Notes on redesigning a nanobody against an actinomycete receiver domain

The target is a response regulator receiver domain-containing protein from Actinomycetes, and the sequence used may be one domain of it.

Target sequence: MTLRILLADDQELVRTGLRTLCEREGDSTVIAEAADGHQAVALARAHRPEVVLMDLRLPGMDGITATRRILAEARDAIAPADS

Starting nanobody, numbered sequentially from its first residue: QVQLQESGGGLVQAGGSLRLSCAASERLSRNSVEGWFRQGPGKEREFAAAIFRRVRIIYYADSVKGRFTISRDNDKNTVYLQMNSLKPDDTAVYYCAAGIDDEGDEPYDEEKYDYWGQGTQVTVSS

Computed backbone of the complex, before any changes:
């Protein structure tokens, strides 16, 4: 199964480089890219990626705040612990 | 309690690669954050990379982004740091660290990590 990755970084050139590295091996694919923290939260909700590469500094909502929201939404969506 | 053991350090030429491993003595909580920090000669210890276990959110310091990759093998209870395109400035003692974080606190803050390895030396020669 190919890992589905969300890239969250405001610099297009950085995202292009990271996409290339992620997809080189064929075991990962970048399914969405966010240029700010609000987009990162929205795209994580919509796409439910397995991995989020989160930049610390994003315009608008920073990466730490975006992470907190993503973790909170994932906690609310998780079934009772059964693992 | 939990003990962390780094391995994989060594001497490498600039442009080369190394893979660091950090094995935990016990299974960590699903709410754990695991990170790599490094301390170069005469410098303060600095953040390199972190991964949150429950939702795989990954952070990199700008100085290593695109060159280093953090990953985790849950079956082996081991975190890896793949270091490519190494530069002399990457010379440092590399420490792995682990802590409990269900809130998404700052991954670069050393005080968020409860357990630390002893460190492994990475030396990058020109």
């Amino acid at each position: 199964m190919t890992l589905r990755i969300l890239l969250a970084d405001d610099q297009e050139l950085v995202r292009t480089g990271l996409r290339t590295l992620c997809e080189r091996e064929g075991d990962s694919t970048v399914i969405a890219e966010a240029a700010d923290g609000h987009q990162a939260v929205a795209l994580a909700r919509a796409h439910r990626p397995e991995v989020v590469l989160m930049d610390l500094r994003l315009p608008g909502m920073d990466g730490i705040t975006a992470t907190r929201r993503i973790l909170a939404e994932a906690r609310d969506a998780i079934a009772p612990a059964d693992s | 309690q939990v003990q962390l053991q780094e391995s994989g350090g060594g001497l490498v030429q600039a442009g080369g690669s190394l893979r660091l491993s950090c094995a935990a003595s016990e299974r960590l909580s699903r709410n754990s954050v695991e990170g790599w920090f490094r301390q170069g000669p005469g410098k303060e210890r600095e953040f390199a990379a972190a991964i949150f276990r429950r939702v795989r959110i990954i952070y990199y310091a700008d100085s290593v982004k695109g060159r280093f990759t953090i990953s985790r093998d849950n079956d082996k209870n081991t975190v890896y740091l793949q270091m490519n395109s190494l530069k002399p400035d990457d010379t440092a003692v590399y420490y792995c660290a682990a802590g409990i974080d269900d809130e998404g606190d700052e991954p670069y803050d050393e005080e968020k990590y409860d357990y630390w390895g002893q460190g492994t030396q990475v030396t990058v020669s020109s």

Every structure and every verdict below was computed; none has been tested at the bench.

The first mutant carried a single change in CDR3, E to D at position 103. The calculation neither favored nor disfavored it, so the starting design remained the incumbent. E103 had made only light contact with the target's R68 and L71, and D103 kept both while also reaching the target's R75 lightly. Both side chains are negatively charged, which probably explains why so little changed.

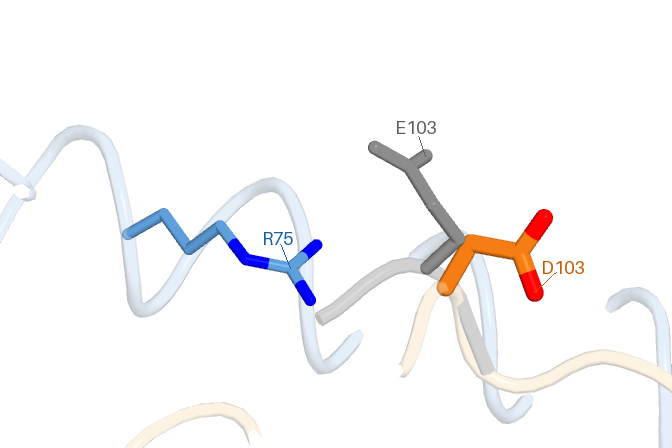
The change E to D at position 103, with the old side chain in gray, the new one in orange and the target's R75 in blue. The close-ups each come from a single predicted structure, whose polar contacts are dashed; the text follows the consensus of the predictions, so the two can differ.

The second mutant combined R to A at position 56, in CDR2, with the same E to D at position 103. It was favored by the calculation and became the incumbent. R56 had rested against V51, on a strand of the target, and shared a backbone-to-backbone hydrogen bond with the target's V52. A56 kept both contacts. Since the change at 103 had made no difference alone, the gain probably came from position 56, where a small nonpolar side chain may suit V51 better than a long charged one.

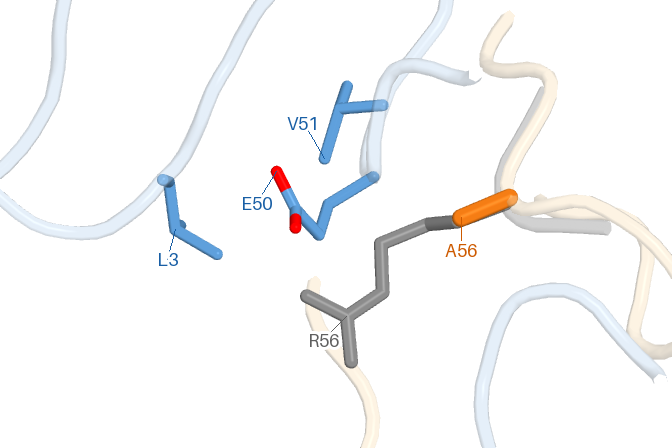
The change R to A at position 56, with the target's L3, E50 and V51.

Next came Y to D at position 108, in CDR3. This change was neutral in the calculation, and the incumbent stayed. Y108 had sat against L56, in a loop of the target, and D108 still did; elsewhere, the binder's Y59 picked up contact with the target's D55. A charged side chain gains little from a leucine, but here swapping the aromatic ring for one carried no predicted penalty.

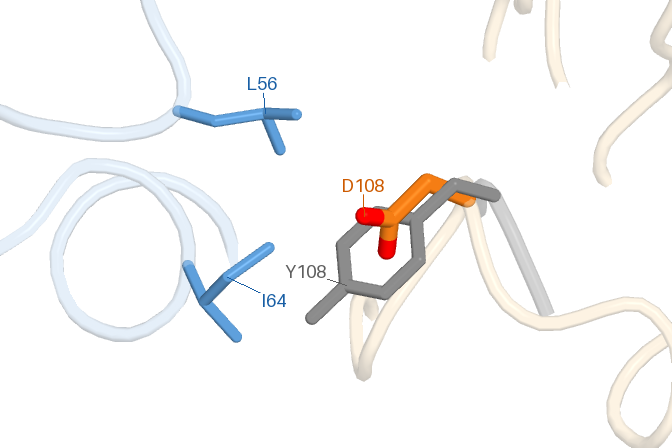
The change Y to D at position 108, with the target's L56 and I64.

G to K at position 104, also in CDR3, was the next change. The calculation rated this mutant level with the incumbent, which was kept. G104 had lightly touched the target's I64, T67, R68 and L71, whereas K104 lightly touched only R68, a residue of its own charge. Elsewhere, R30 met the target's D82, Y59 met D55, and the backbone of D103 hydrogen-bonded to R68. These gains may have offset the poorer fit at 104.

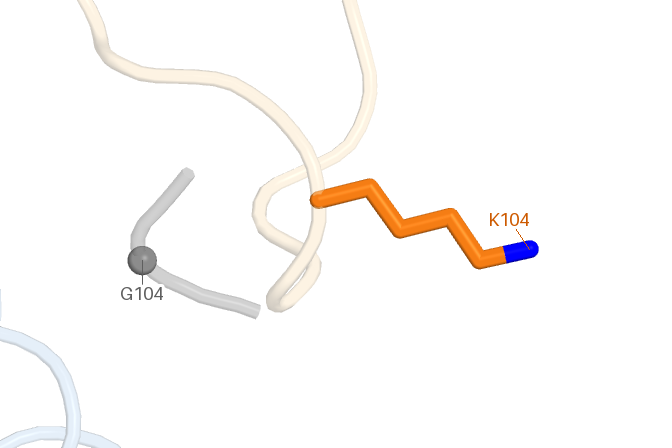
The change G to K at position 104, with the old binder laid onto the new pose.

Two CDR2 changes were then made together, F to V at position 52 and R to L at position 54. The calculation strongly disfavored the pair, and the incumbent stayed. F52 had lain against T67 and L71 on a target helix, while R54 had touched A74 and R75 despite sharing R75's positive charge. The prediction gave no dependable placement for the mutant, so its new contacts cannot be read. Losing the large ring at 52 may have mattered, but the pair alone could not separate the two changes.

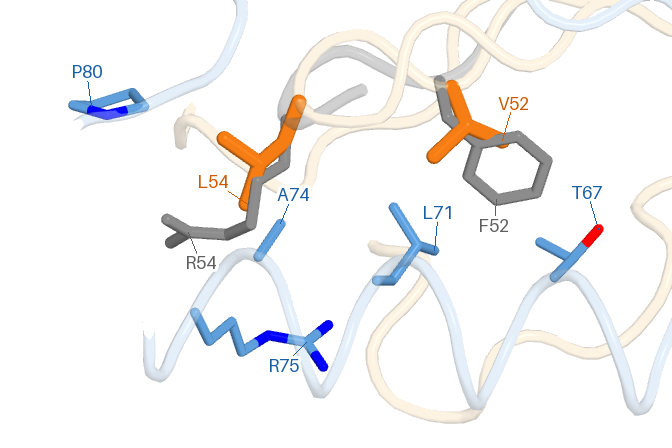
The changes F to V at position 52 and R to L at position 54, the mutant laid onto the earlier pose, with the target's T67, L71, A74, R75 and P80.

In CDR1, R was changed to S at position 30. The calculation showed no preference, and the incumbent held. R30 had only brushed the target's S83, and S30 made no lasting contact with the target. With so little contact to lose, a neutral result is unsurprising.

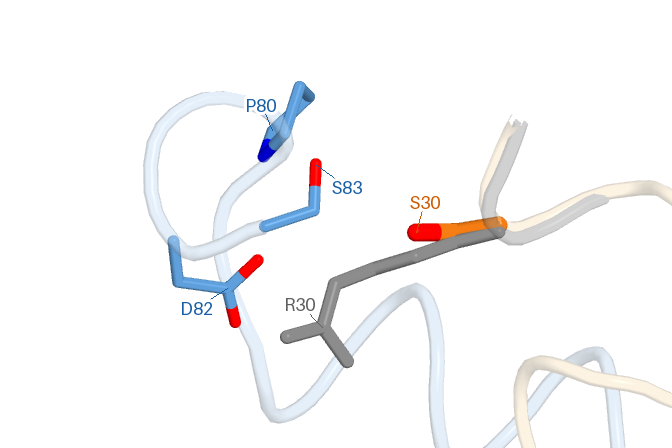
The change R to S at position 30, with the target's P80, D82 and S83.

The next mutant had E changed to M at position 34, in CDR1. It was favored by the calculation and became the new incumbent. Neither E34 nor M34 made steady contact with the target, so the contacts do not explain the gain. An indirect effect within the nanobody is possible, but nothing here shows one.

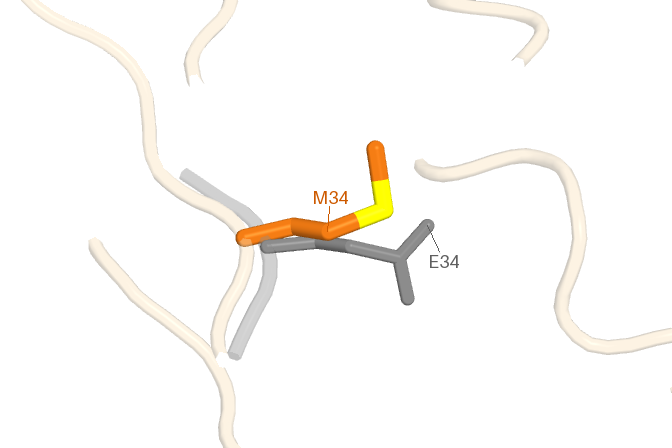
The change E to M at position 34, which has no target residue close enough to draw.

D to E at position 105, in CDR3, followed. The mutant came out about even with the incumbent, which was retained. D105 had lightly touched the target's I64 and R68; E105 lightly touched only I64, and the binder's I58 lost its contact with the target's V51. The negative charge was conserved, which may be why the verdict hardly moved.

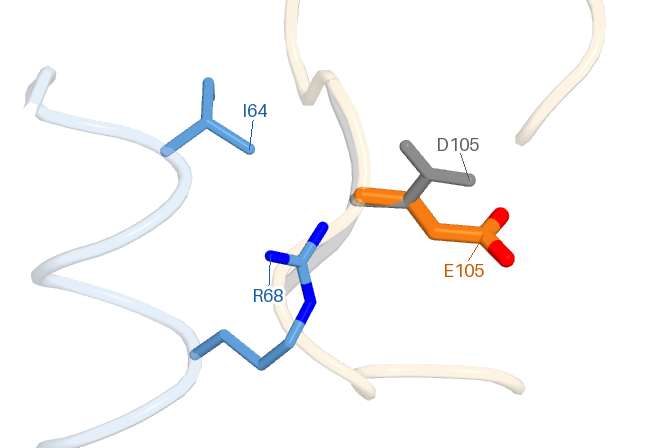
The change D to E at position 105, with the target's I64 and R68.

Another CDR2 pair was R to T at position 54 with Y to W at position 59. It was disfavored by the calculation, and the incumbent stayed. T54 kept contact with the target's A74 but lost R75. Y59 had touched M54, D55, L56 and I64, with hydrogen bonds to T67 and to the backbone of G63, all on the target. W59 kept the T67 bond but lost the one to G63's backbone and the contact with D55. N31 gained R75 and E106 gained I64, while P107 lost I64. The missing hydrogen bond may have contributed, though the two changes were not separated.

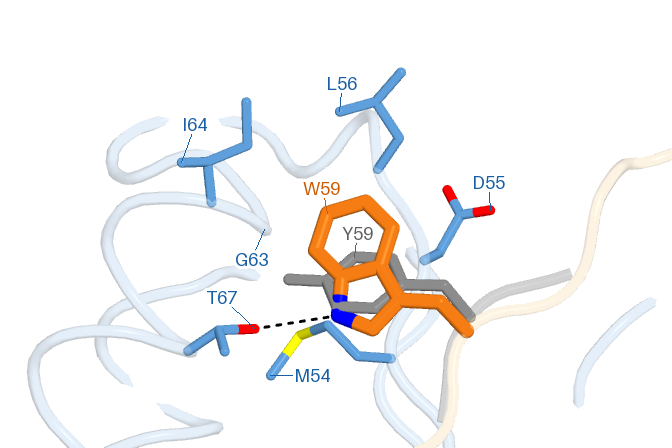
The change Y to W at position 59, with the target's M54, D55, L56, G63, I64 and T67.

The change F to I at position 52 was then made alone. The calculation disfavored it strongly, leaving the incumbent in place. F52 had covered the target's T67 and L71, and the mutant had no dependable placement to compare. Isoleucine is nonpolar but lacks an aromatic ring, as valine does in the earlier pair, so this surface probably needs the larger, flatter side chain.

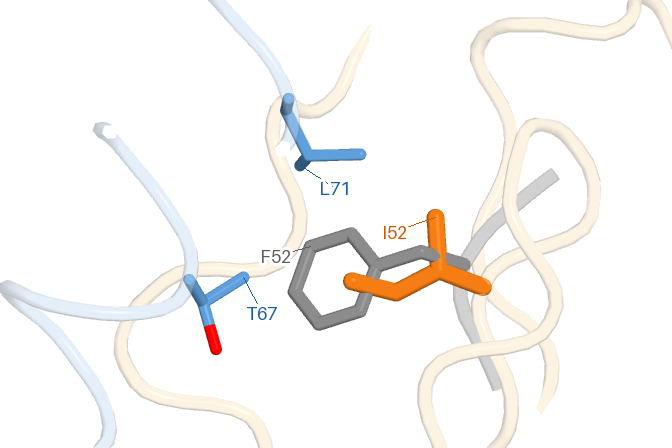
The change F to I at position 52, with the target's T67 and L71.

Two neighbors in CDR2 changed next, V to M at position 55 and A to G at position 56. The mutant was heavily disfavored by the calculation, and the incumbent was kept. V55 had met the target's I70 and L71; M55 met P49 and I70. G56 kept the backbone bond to V52 but not the contact with V51. Elsewhere, R54 exchanged A74 for L71, and I57 lost M54. The lost nonpolar contacts may have hurt, but the blame cannot be divided between the two changes.

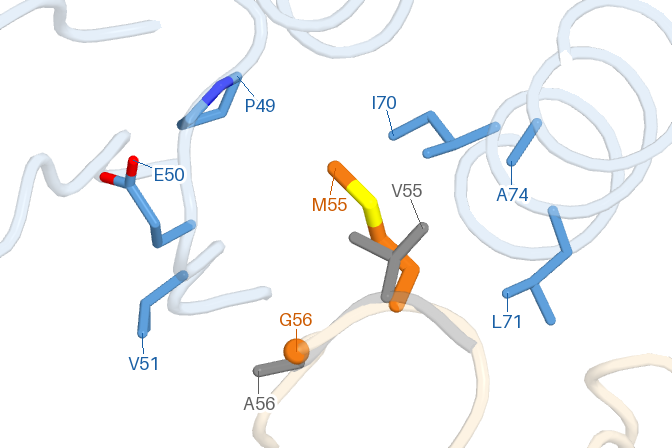
The changes V to M at position 55 and A to G at position 56, with the target's P49, E50, V51, I70, L71 and A74.

The following mutant paired I to P at position 58, in CDR2, with D to L at position 103, in CDR3. This pair was strongly disfavored in the calculation, so the incumbent stayed. I58 had touched the target's V51 and L53 and made backbone-to-backbone hydrogen bonds with V52 and M54; D103 had only grazed R68. No reliable placement emerged for the mutant. Proline has less capacity for backbone hydrogen bonding, which makes position 58 the likelier culprit, though neither change was tried alone.

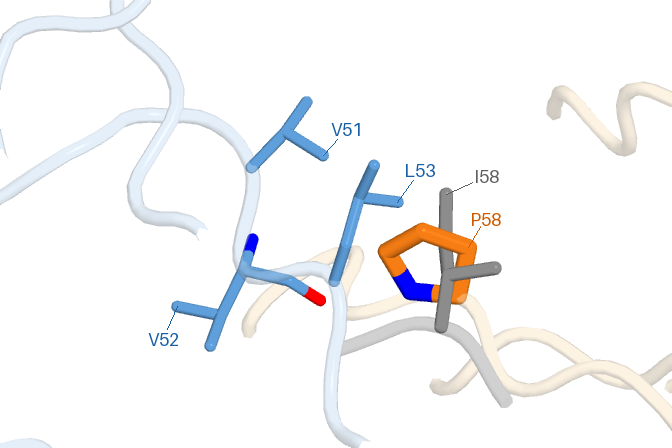
The change I to P at position 58, the mutant laid onto the earlier pose, with the target's V51, V52 and L53.

I to T at position 57 was a single CDR2 change. The calculation disfavored it by a wide margin, and the incumbent remained. I57 had touched five target residues, V52, M54, T67, I70 and L71, and the mutant could not be placed with confidence. Threonine is smaller and more polar, so it probably fills this largely nonpolar pocket poorly.

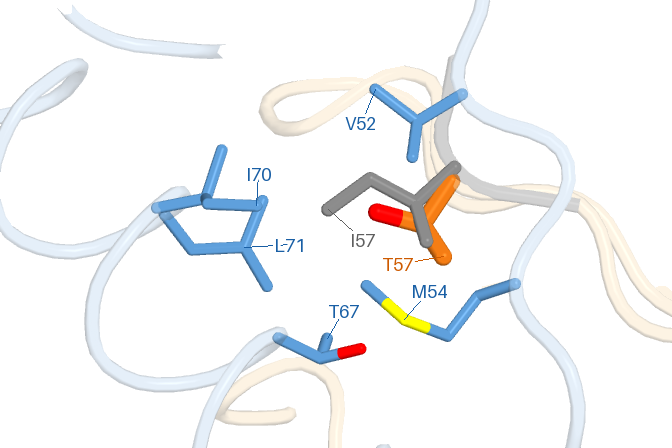
The change I to T at position 57, the mutant laid onto the earlier pose, with the target's V52, M54, T67, I70 and L71.

R to W at position 30 and V to F at position 55 were then combined. The pair was strongly disfavored by the calculation; the incumbent was unchanged. R30 had lightly touched the target's D82 and S83, while V55 had met I70 and L71. The mutant's placement was not reliable. Phenylalanine may be too bulky at 55, but tryptophan at 30 could also have contributed.

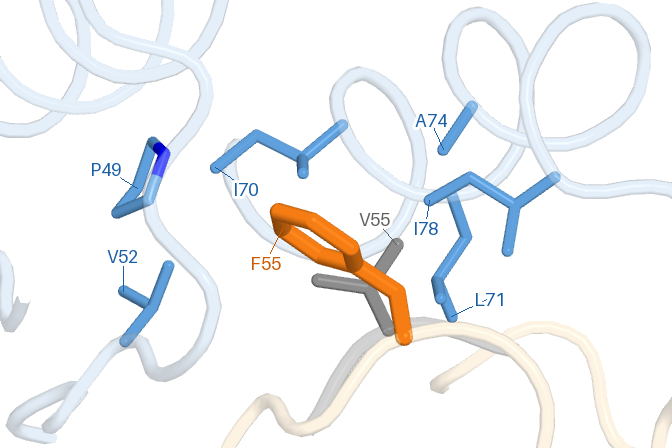
The change V to F at position 55, with the target's P49, V52, I70, L71, A74 and I78.

Another pair joined R to H at position 30 with D to E at position 105. The calculation left it level with the incumbent, which stayed. H30 lost the light contacts with the target's D82 and S83, while E105 formed a salt bridge with R68. Either acid can face R68's positive charge, which fits the lack of change.

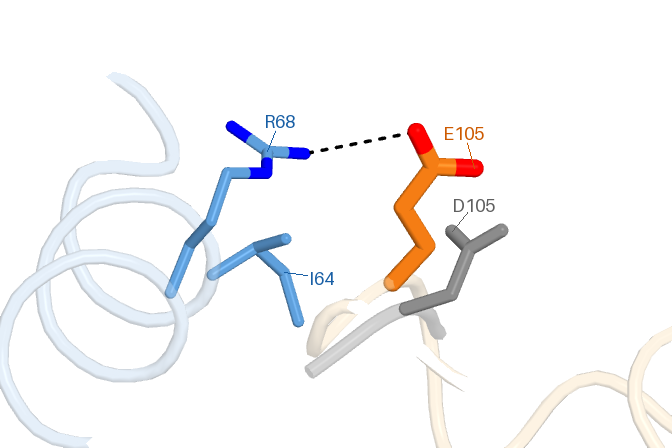
The change D to E at position 105, with the target's I64 and R68.

Position 108 was revisited with Y to I. This mutant was favored by the calculation and became the incumbent. Both Y108 and I108 rested against the target's L56, so the listed contact did not change. A nonpolar side chain may simply suit leucine better, given that aspartate there had brought no gain.

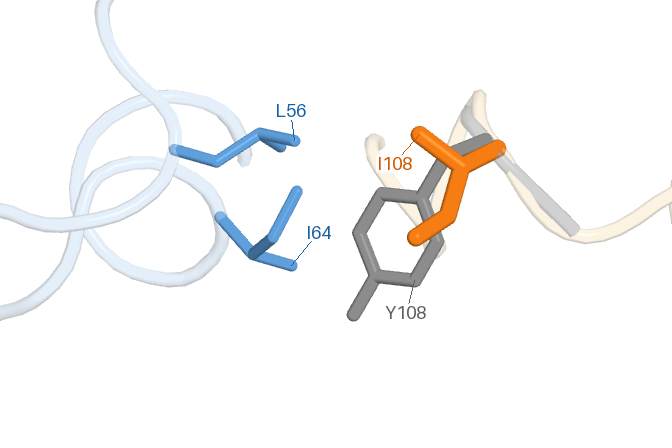
The change Y to I at position 108, with the target's L56 and I64.

V to G at position 33, in CDR1, was then paired with G to A at position 99, in CDR3. The calculation strongly disfavored the mutant, and the incumbent held. Neither original residue had steadily touched the target, and the mutant had no dependable placement. The contacts therefore offer no direct explanation.

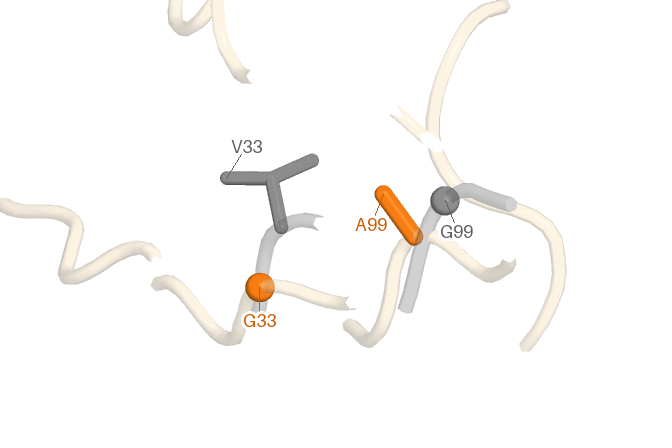
The changes V to G at position 33 and G to A at position 99, with no target residue close enough to draw.

Finally, V to G at position 33 was made alone. It too was strongly disfavored by the calculation, so this change is enough to spoil the prediction without the one at 99. Position 33 still had no steady target contact, but F52 lost T67 and L71, and R54 lost A74. Y59 gained T67, D102 gained L71, and the backbone of G104 hydrogen-bonded to R68. Removing valine's side chain may have disturbed the binding loops indirectly.

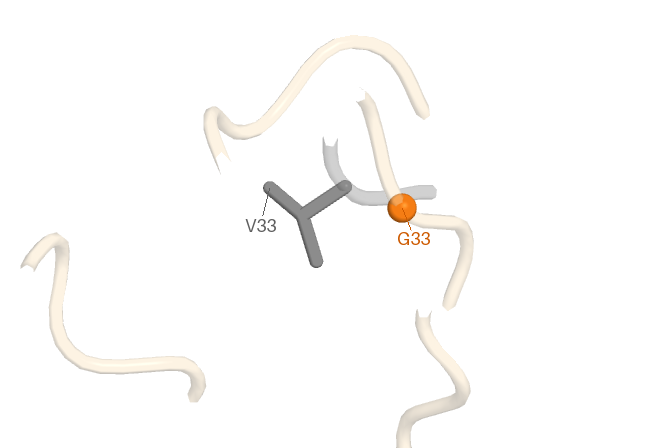
The change V to G at position 33, with no target residue close enough to draw.

The overall best was therefore the mutant with I108, which also carried M34, A56 and D103. The calculation strongly favored it over the starting design, with moderate confidence in its predicted interface.

Final nanobody: QVQLQESGGGLVQAGGSLRLSCAASERLSRNSVMGWFRQGPGKEREFAAAIFRRVAIIYYADSVKGRFTISRDNDKNTVYLQMNSLKPDDTAVYYCAAGIDDDGDEPIDEEKYDYWGQGTQVTVSS

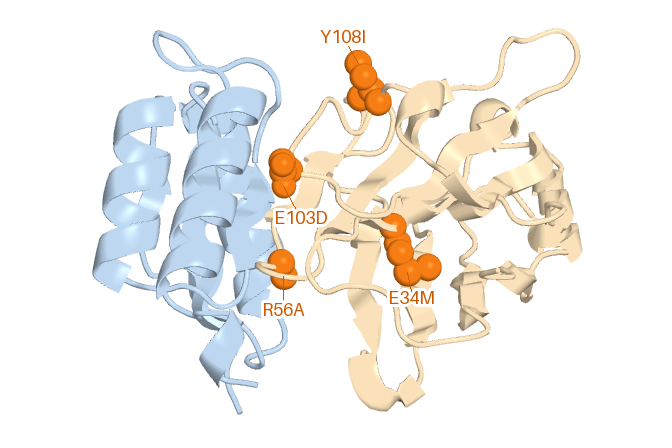
The whole final complex, with the target in pale blue, the binder in pale orange and the side chains that differ from the start as orange spheres.

What the predictions favor for this target is a nonpolar CDR2 core with acidic support from CDR3. In the binder, F52 should stay aromatic over the target's T67 and L71, since isoleucine failed there alone and valine failed in a pair. I57 should stay nonpolar and well filled, because threonine was strongly disfavored. V55 and I58 are best left alone, though their replacements were tested only in pairs. At position 56, small alanine looks better than arginine, while glycine remains unresolved. Y59 offers both contact and hydrogen bonds, so it is a sensible residue to keep.

In CDR3, an acid at 105 can face the target's R68, and aspartate and glutamate appear interchangeable. An acid at 103 is similarly safe, and in the final model D103 forms a salt bridge with R75. Position 108 favors nonpolar isoleucine against L56. Position 30 tolerates serine, and apparently histidine, but tryptophan is doubtful. Methionine at 34 helped for reasons the contacts do not show. The main things to avoid are trimming F52 or I57, risking proline at 58, and emptying position 33, which matters in the predictions even though it does not touch the target.